# Nanobody variants against the bacterial ribonuclease P protein

The site on the protein component of bacterial ribonuclease P poses a mixed chemical problem. Leucines, prolines and other nonpolar residues lie among charged side chains, and much of the surface is loop, where backbone groups may be open to hydrogen bonding. A binder has to cover nonpolar surface without stranding polar groups away from water.

Target sequence: MKQFSLPKARLLTKTWEYDRVYRQGKRLRGQHFSLIIAANELGGNRLGVSVHGMKKAVQRNRIKRIVREFYRLHRALLPEAMDIVFTVRPGFRPATPTAVAEAVRKLLAKEGLVPACNRRSDPLPLFPPTGV

Starting nanobody (VHH) sequence: QVQLQESGGGLVQPGSSLRLSCAASGFRFDLINMHWVRQAPGKGPEWVSSIKGLTGRTNYATSVKGRFSISRDNPSKTLYLQMNSLRPEDSAVYYCAAGWLGRSSRRTLEFAYRGQGTQVTVSS

All structures and outcomes here are computed, not measured by experiment. Each variant is compared with the working design, meaning the best one so far. Residues are numbered sequentially along each chain, not by an antibody scheme.

1. L31Q, in CDR1, leaves the nanobody a weaker predicted binder. Neither the starting design nor this variant settles into a reliable pose, so contacts cannot explain the difference. The starting sequence remains the working design.

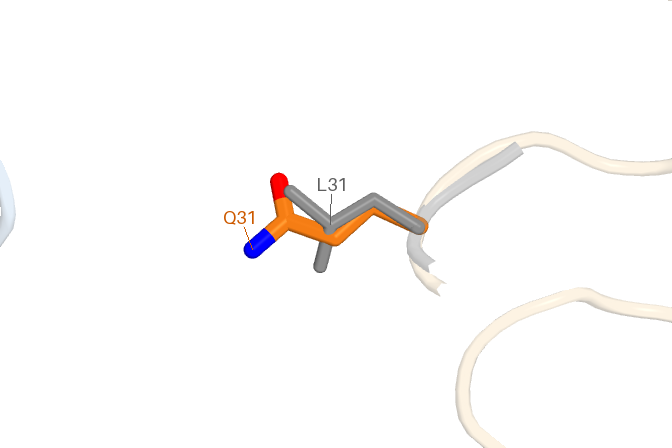
L31Q, with the earlier binder laid onto the new pose, the old side chain in gray and the new in orange; target residues, blue in other close-ups, are too distant to draw. The close-ups each come from a single predicted structure, whose polar contacts are dashed; the text goes by what most predictions agree on, which may be fewer bonds.

2. Predicted affinity following A112Y, in CDR3, turns out far higher. With alanine the binder has no dependable placement, whereas the tyrosine lies against target V114, P115 and P123. An aromatic ring suits valine and proline surfaces, and it probably anchors CDR3 on this loop in a way a methyl group cannot. A112Y is carried forward.

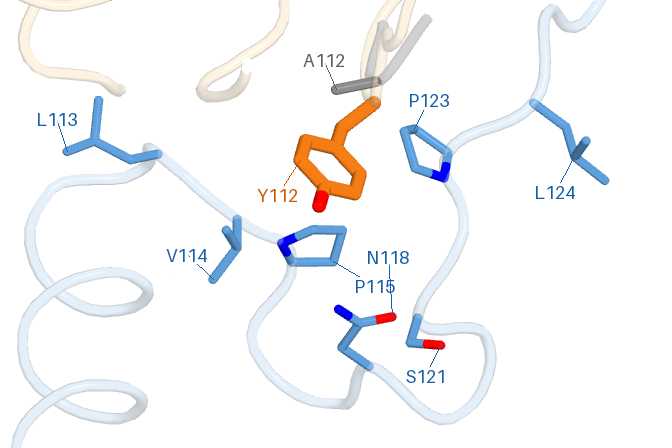
A112Y among target residues including V114, P115 and P123.

3. If Y112S were made, binding would probably be severely compromised. The ring that rests on target V114, P115 and P123 is removed, and the complex is no longer reliably modelled. Serine retains a hydroxyl, which suggests that the tyrosine's value lies in its ring. The working design keeps Y112.

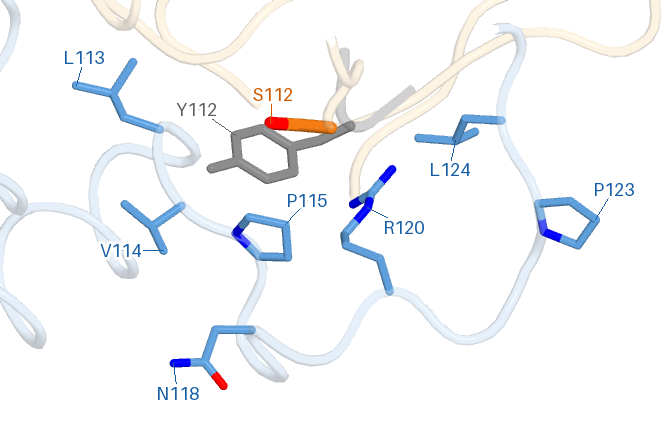
Y112S beside the target loop that includes V114, P115 and P123.

4. For R28E, in CDR1, binding is expected to fall sharply. Binder R28 packs against target E111, forms a salt bridge and a backbone-to-backbone hydrogen bond with it, and also hydrogen-bonds to the backbone of target R27. The glutamate variant has no trustworthy pose, plausibly because it brings a negative charge up to target E111. The arginine stays.

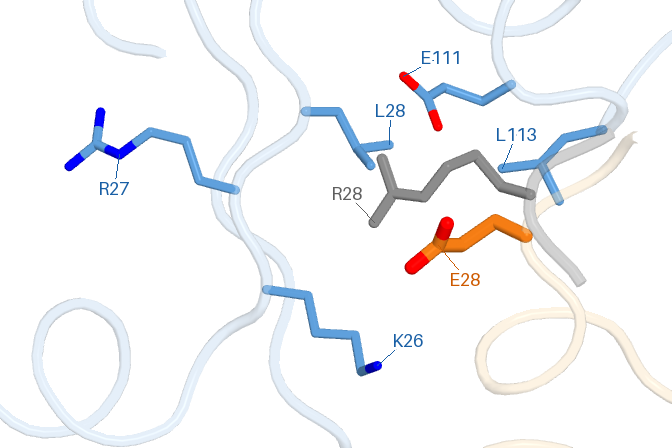
R28E with target K26, R27, L28, E111 and L113.

5. The predicted affinity of the R57G variant, set against the working design, comes out behind. This CDR2 arginine only grazes target E41, and glycine makes no lasting contact. Elsewhere, binder E110 and Y112 lose target P123, while binder R28 gains target L113. So faint a local contact explains little, though glycine may loosen CDR2. The change is dropped.

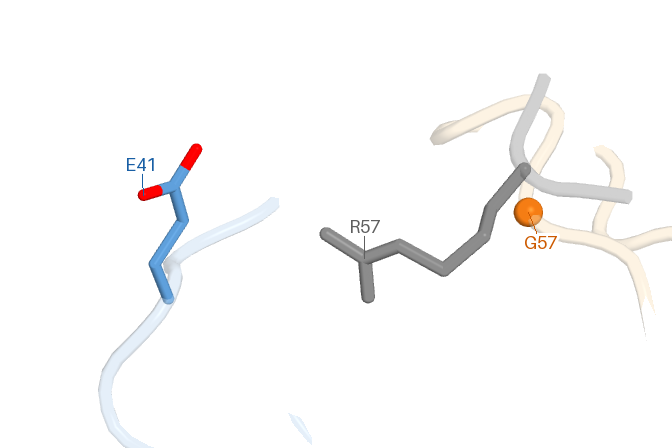
R57G near target E41.

6. F27Q, in CDR1, leaves the nanobody a weaker binder in the prediction. The phenylalanine rests on target G112, whereas glutamine merely brushes target K110 and E111. Binder R28 also loses its backbone hydrogen bond with target E111, although binder R103 picks up target A76. The ring may both cover the glycine and hold its own neighbour in register, and it is retained.

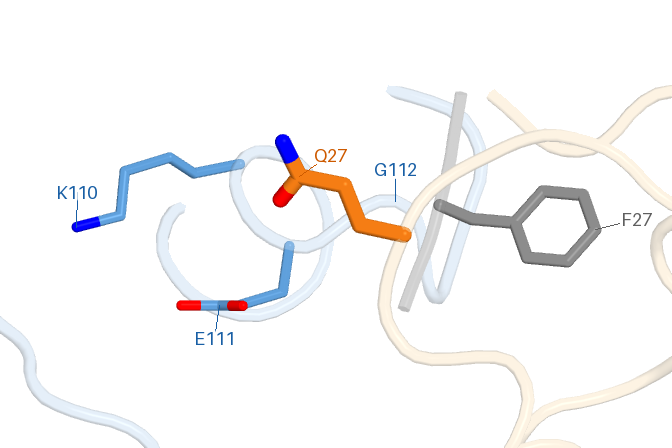
F27Q with target K110, E111 and G112.

7. Computed affinity following G53M, in CDR2, turns out higher. Glycine has no stable contact, but methionine reaches target P79 and M82, and the adjacent binder L54 gains target A38 and A39. Binder W100 gains target L78 while giving up I37, V114 and a hydrogen bond to the L77 backbone. The flexible nonpolar side chain seems to fill space that glycine leaves empty. G53M joins A112Y in the working design.

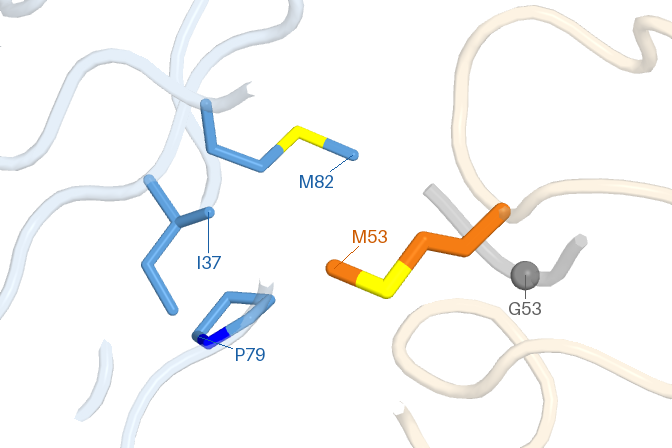
G53M with target I37, P79 and M82.

8. If W100F were made in CDR3, binding would probably suffer. The tryptophan spans a hydrophobic patch of target L77, L78, P79, L108 and L113. Phenylalanine keeps P79, L108 and L113 but lets go of L77 and L78. Binder L101 takes up contact with target L77, apparently without making up for the smaller ring. The tryptophan is kept.

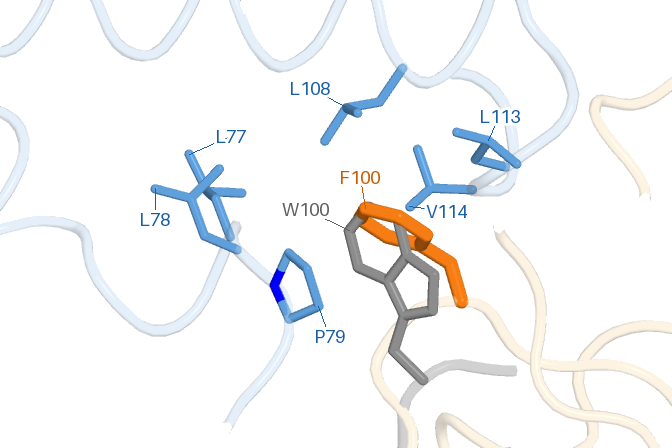
W100F among target L77, L78, P79, L108, L113 and V114.

9. For Y113I, in CDR3, binding is expected to fall. The tyrosine hydrogen-bonds to the backbone of target G112 and V114 and packs against G112 and P115, while isoleucine holds no consistent contact. The binder also moves, with its W100 leaving target L78, P79 and L108 for V114 and P115. Nonpolar bulk alone seems unable to replace the tyrosine, which stays.

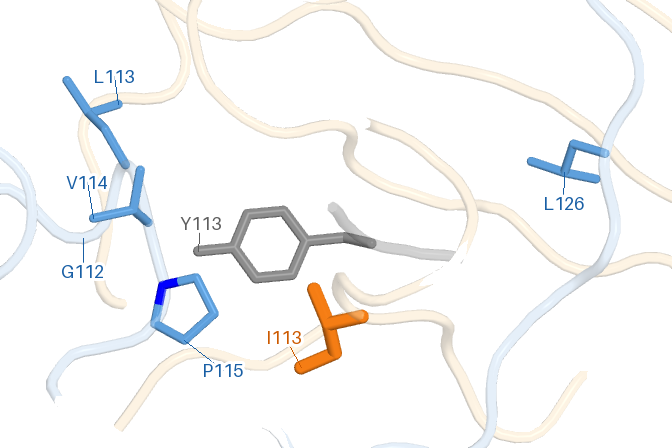
Y113I with target G112, L113, V114, P115 and L126.

10. Against the working design, the modelled affinity of the Y113T variant comes out behind. Threonine has a hydroxyl but is probably too short to reach the backbone of target G112 and V114, and none of the tyrosine's contacts survive. The pose shifts again, separating binder L54, W100 and F111 from target A39, L78 and F127, respectively. The change is not adopted.

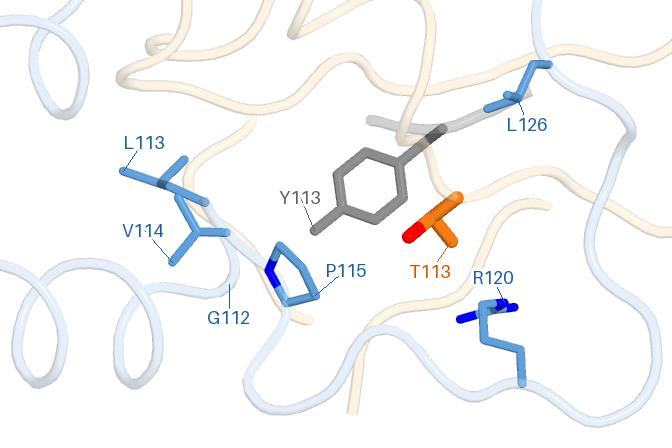
Y113T near target residues including G112, V114 and P115.

11. Y113M leaves the nanobody a weaker predicted binder. Methionine only skims target L126, giving up the tyrosine's packing and hydrogen bonds. Binder Y112 gains a hydrogen bond to the target G112 backbone and contact with target L113, while binder L54 loses target A39. Taken together, the replacements suggest that this position needs both the reach of a ring and a donor at its tip. Binder Y113 remains.

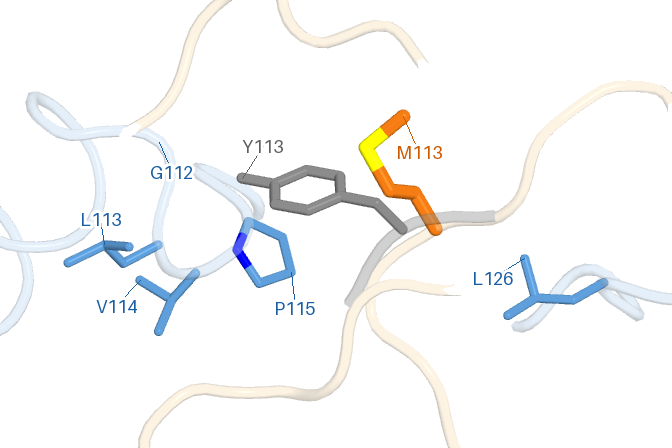
Y113M with target G112, L113, V114, P115 and L126.

12. Predicted affinity following Y112F turns out about unchanged. In the working design the tyrosine sits on target V114 and P115, and phenylalanine keeps both and adds target L113. Binder E110 also gains target L126. Read alongside alanine and serine at this position, the result implies that the ring matters and the hydroxyl is dispensable. With no clear gain, the tyrosine stays.

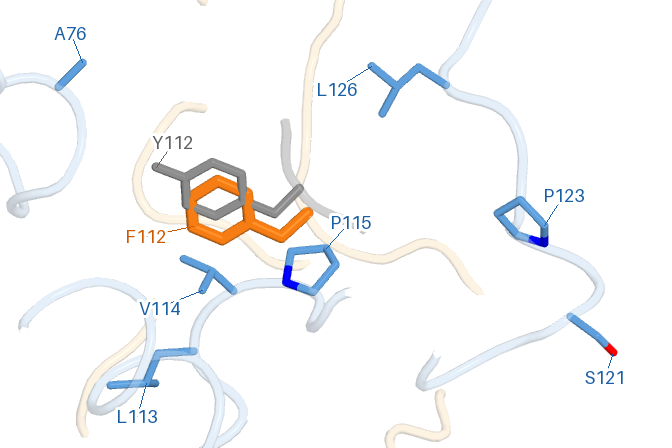
Y112F among target residues including L113, V114, P115 and P123.

13. If I32V were made in CDR1, binding would probably be much the same. Isoleucine packs against target L113, which the shorter valine scarcely reaches. Binder W100 gains target L28, I37 and a hydrogen bond to the L77 backbone, while binder Y113 loses packing with target G112. These shifts may cancel, or the missing carbon may matter little. The working design keeps I32.

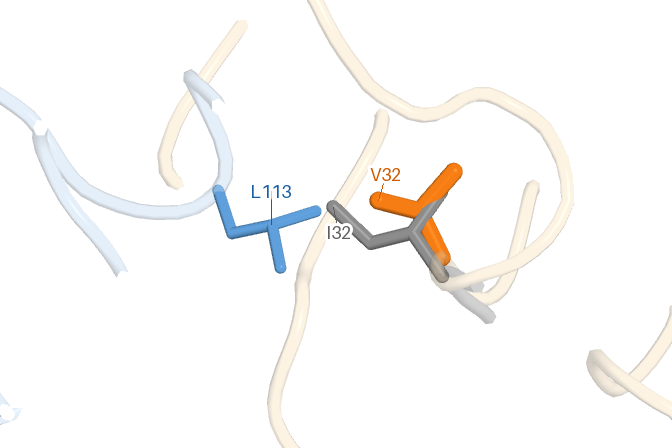
I32V beside target L113.

14. For L31D, binding is expected to drop steeply. The binder's leucine lies against target K26, L28 and L113, and with aspartate no credible pose emerges. Although the lysine might seem a partner for an acid, the likelier effect is the cost of pressing a charged group against the target's leucines. That reading also fits the earlier glutamine result. Leucine is retained.

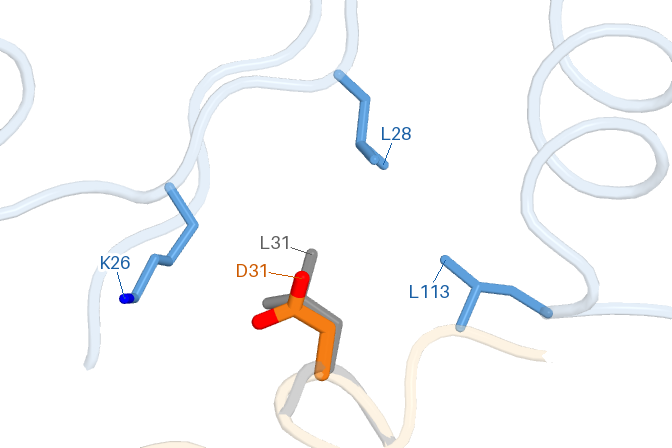
L31D, with the variant laid onto the earlier design's pose, beside target K26, L28 and L113.

15. The computed affinity of the L31I variant comes out behind that of the working design. Isoleucine touches the same target K26, L28 and L113, but in CDR2 binder M53 loses target P79 and M82, and binder L54 loses target A38. Branching close to the backbone may alter how the binder seats, so shape appears to count as well as hydrophobicity. The change is set aside.

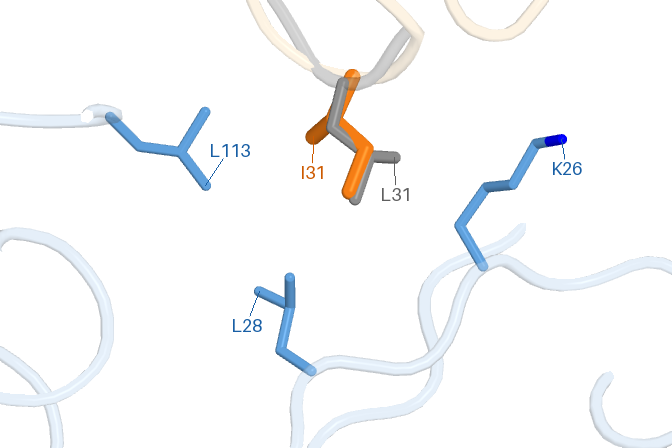
L31I with target K26, L28 and L113.

16. F111I, in CDR3, is predicted to leave the nanobody a weaker binder. Phenylalanine packs against target F127, whereas isoleucine meets target L124 in a shifted pose. In the binder's framework, V37 loses target F127 and R114 gains target L124. The aromatic pairing probably helps hold this stretch of target loop against the framework. Binder F111 stays.

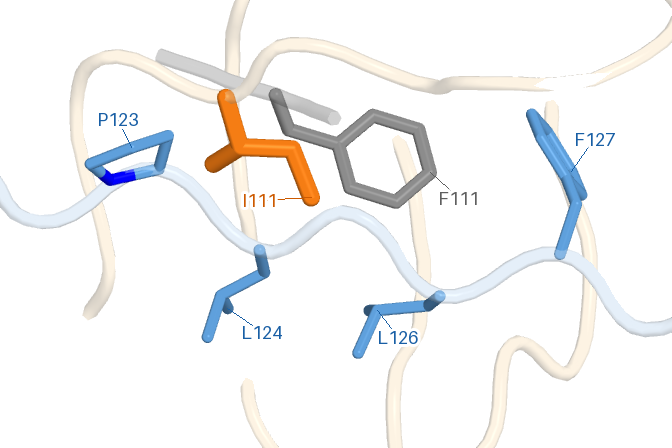
F111I with target P123, L124, L126 and F127.

17. Modelled affinity following R28N turns out lower. In the working design the arginine packs against target L28, E111 and L113 and shares a backbone hydrogen bond with E111. Asparagine keeps most of this and adds a hydrogen bond to target E111, but it loses target L28. As with glutamate, the loss of length and positive charge may be responsible, although this working design shows no salt bridge here. The arginine is kept.

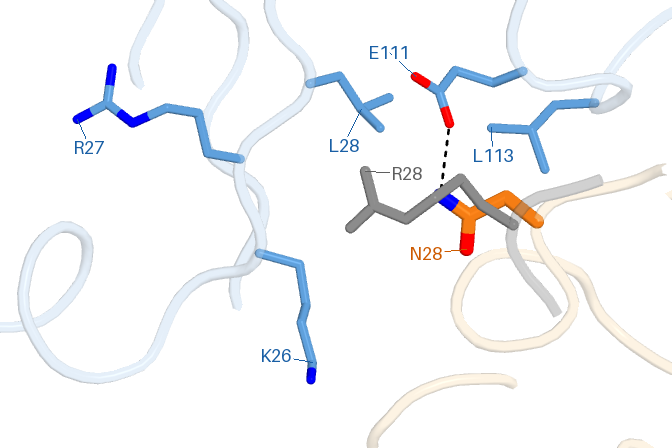
R28N with target K26, R27, L28, E111 and L113.

18. If G99D were made in CDR3, binding would probably be improved. Neither residue keeps contact with the target. Next door, binder W100 gains target I37, V114 and a hydrogen bond to the L77 backbone, and loses L78. Aspartate may restrain the loop and help seat the tryptophan, but similar gains accompany I32V without benefit, so the contacts do not settle the cause. G99D is carried forward.

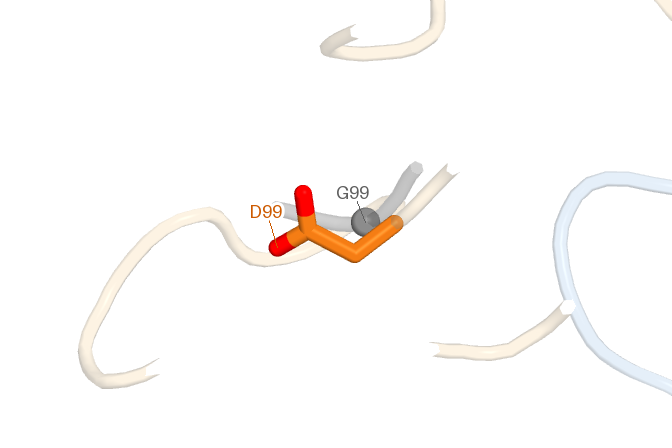
G99D, with no target residue close enough to draw.

The best design overall is G53M+G99D+A112Y. It is predicted to bind far better than the starting design, and its interface is modelled with confidence.

Final sequence: QVQLQESGGGLVQPGSSLRLSCAASGFRFDLINMHWVRQAPGKGPEWVSSIKMLTGRTNYATSVKGRFSISRDNPSKTLYLQMNSLRPEDSAVYYCAADWLGRSSRRTLEFYYRGQGTQVTVSS

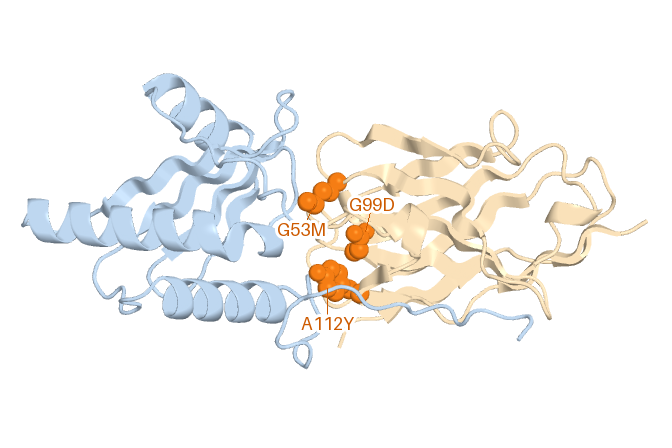
The whole final complex, with the target in pale blue, the binder in pale orange and the side chains of G53M+G99D+A112Y as orange spheres.

For this target, the predictions favor an aromatic CDR3. Binder position 112 needs a ring against target V114 and P115, with tyrosine and phenylalanine serving about equally. Binder position 113 prefers tyrosine, which also hydrogen-bonds to the target backbone. Binder W100 covers the hydrophobic patch around target P79, L108 and L113, and binder F111 joins framework residues around target F127. Aspartate is preferred to glycine at binder position 99, apparently for an indirect reason.

In CDR1 the predictions favor F27, a long, positive R28 beside target E111, and leucine at position 31, while position 32 tolerates valine. In CDR2 they favor methionine at 53, reaching target P79, and arginine over glycine at 57. The final model also has salt bridges from binder D30 to target K26 and from binder R103 to target E80, though no variant tests them. The changes most strongly disfavored are an acid at binder position 28 or 31 and a small side chain at 112. Aliphatic substitutes for binder F111 and Y113 are also predicted to weaken binding.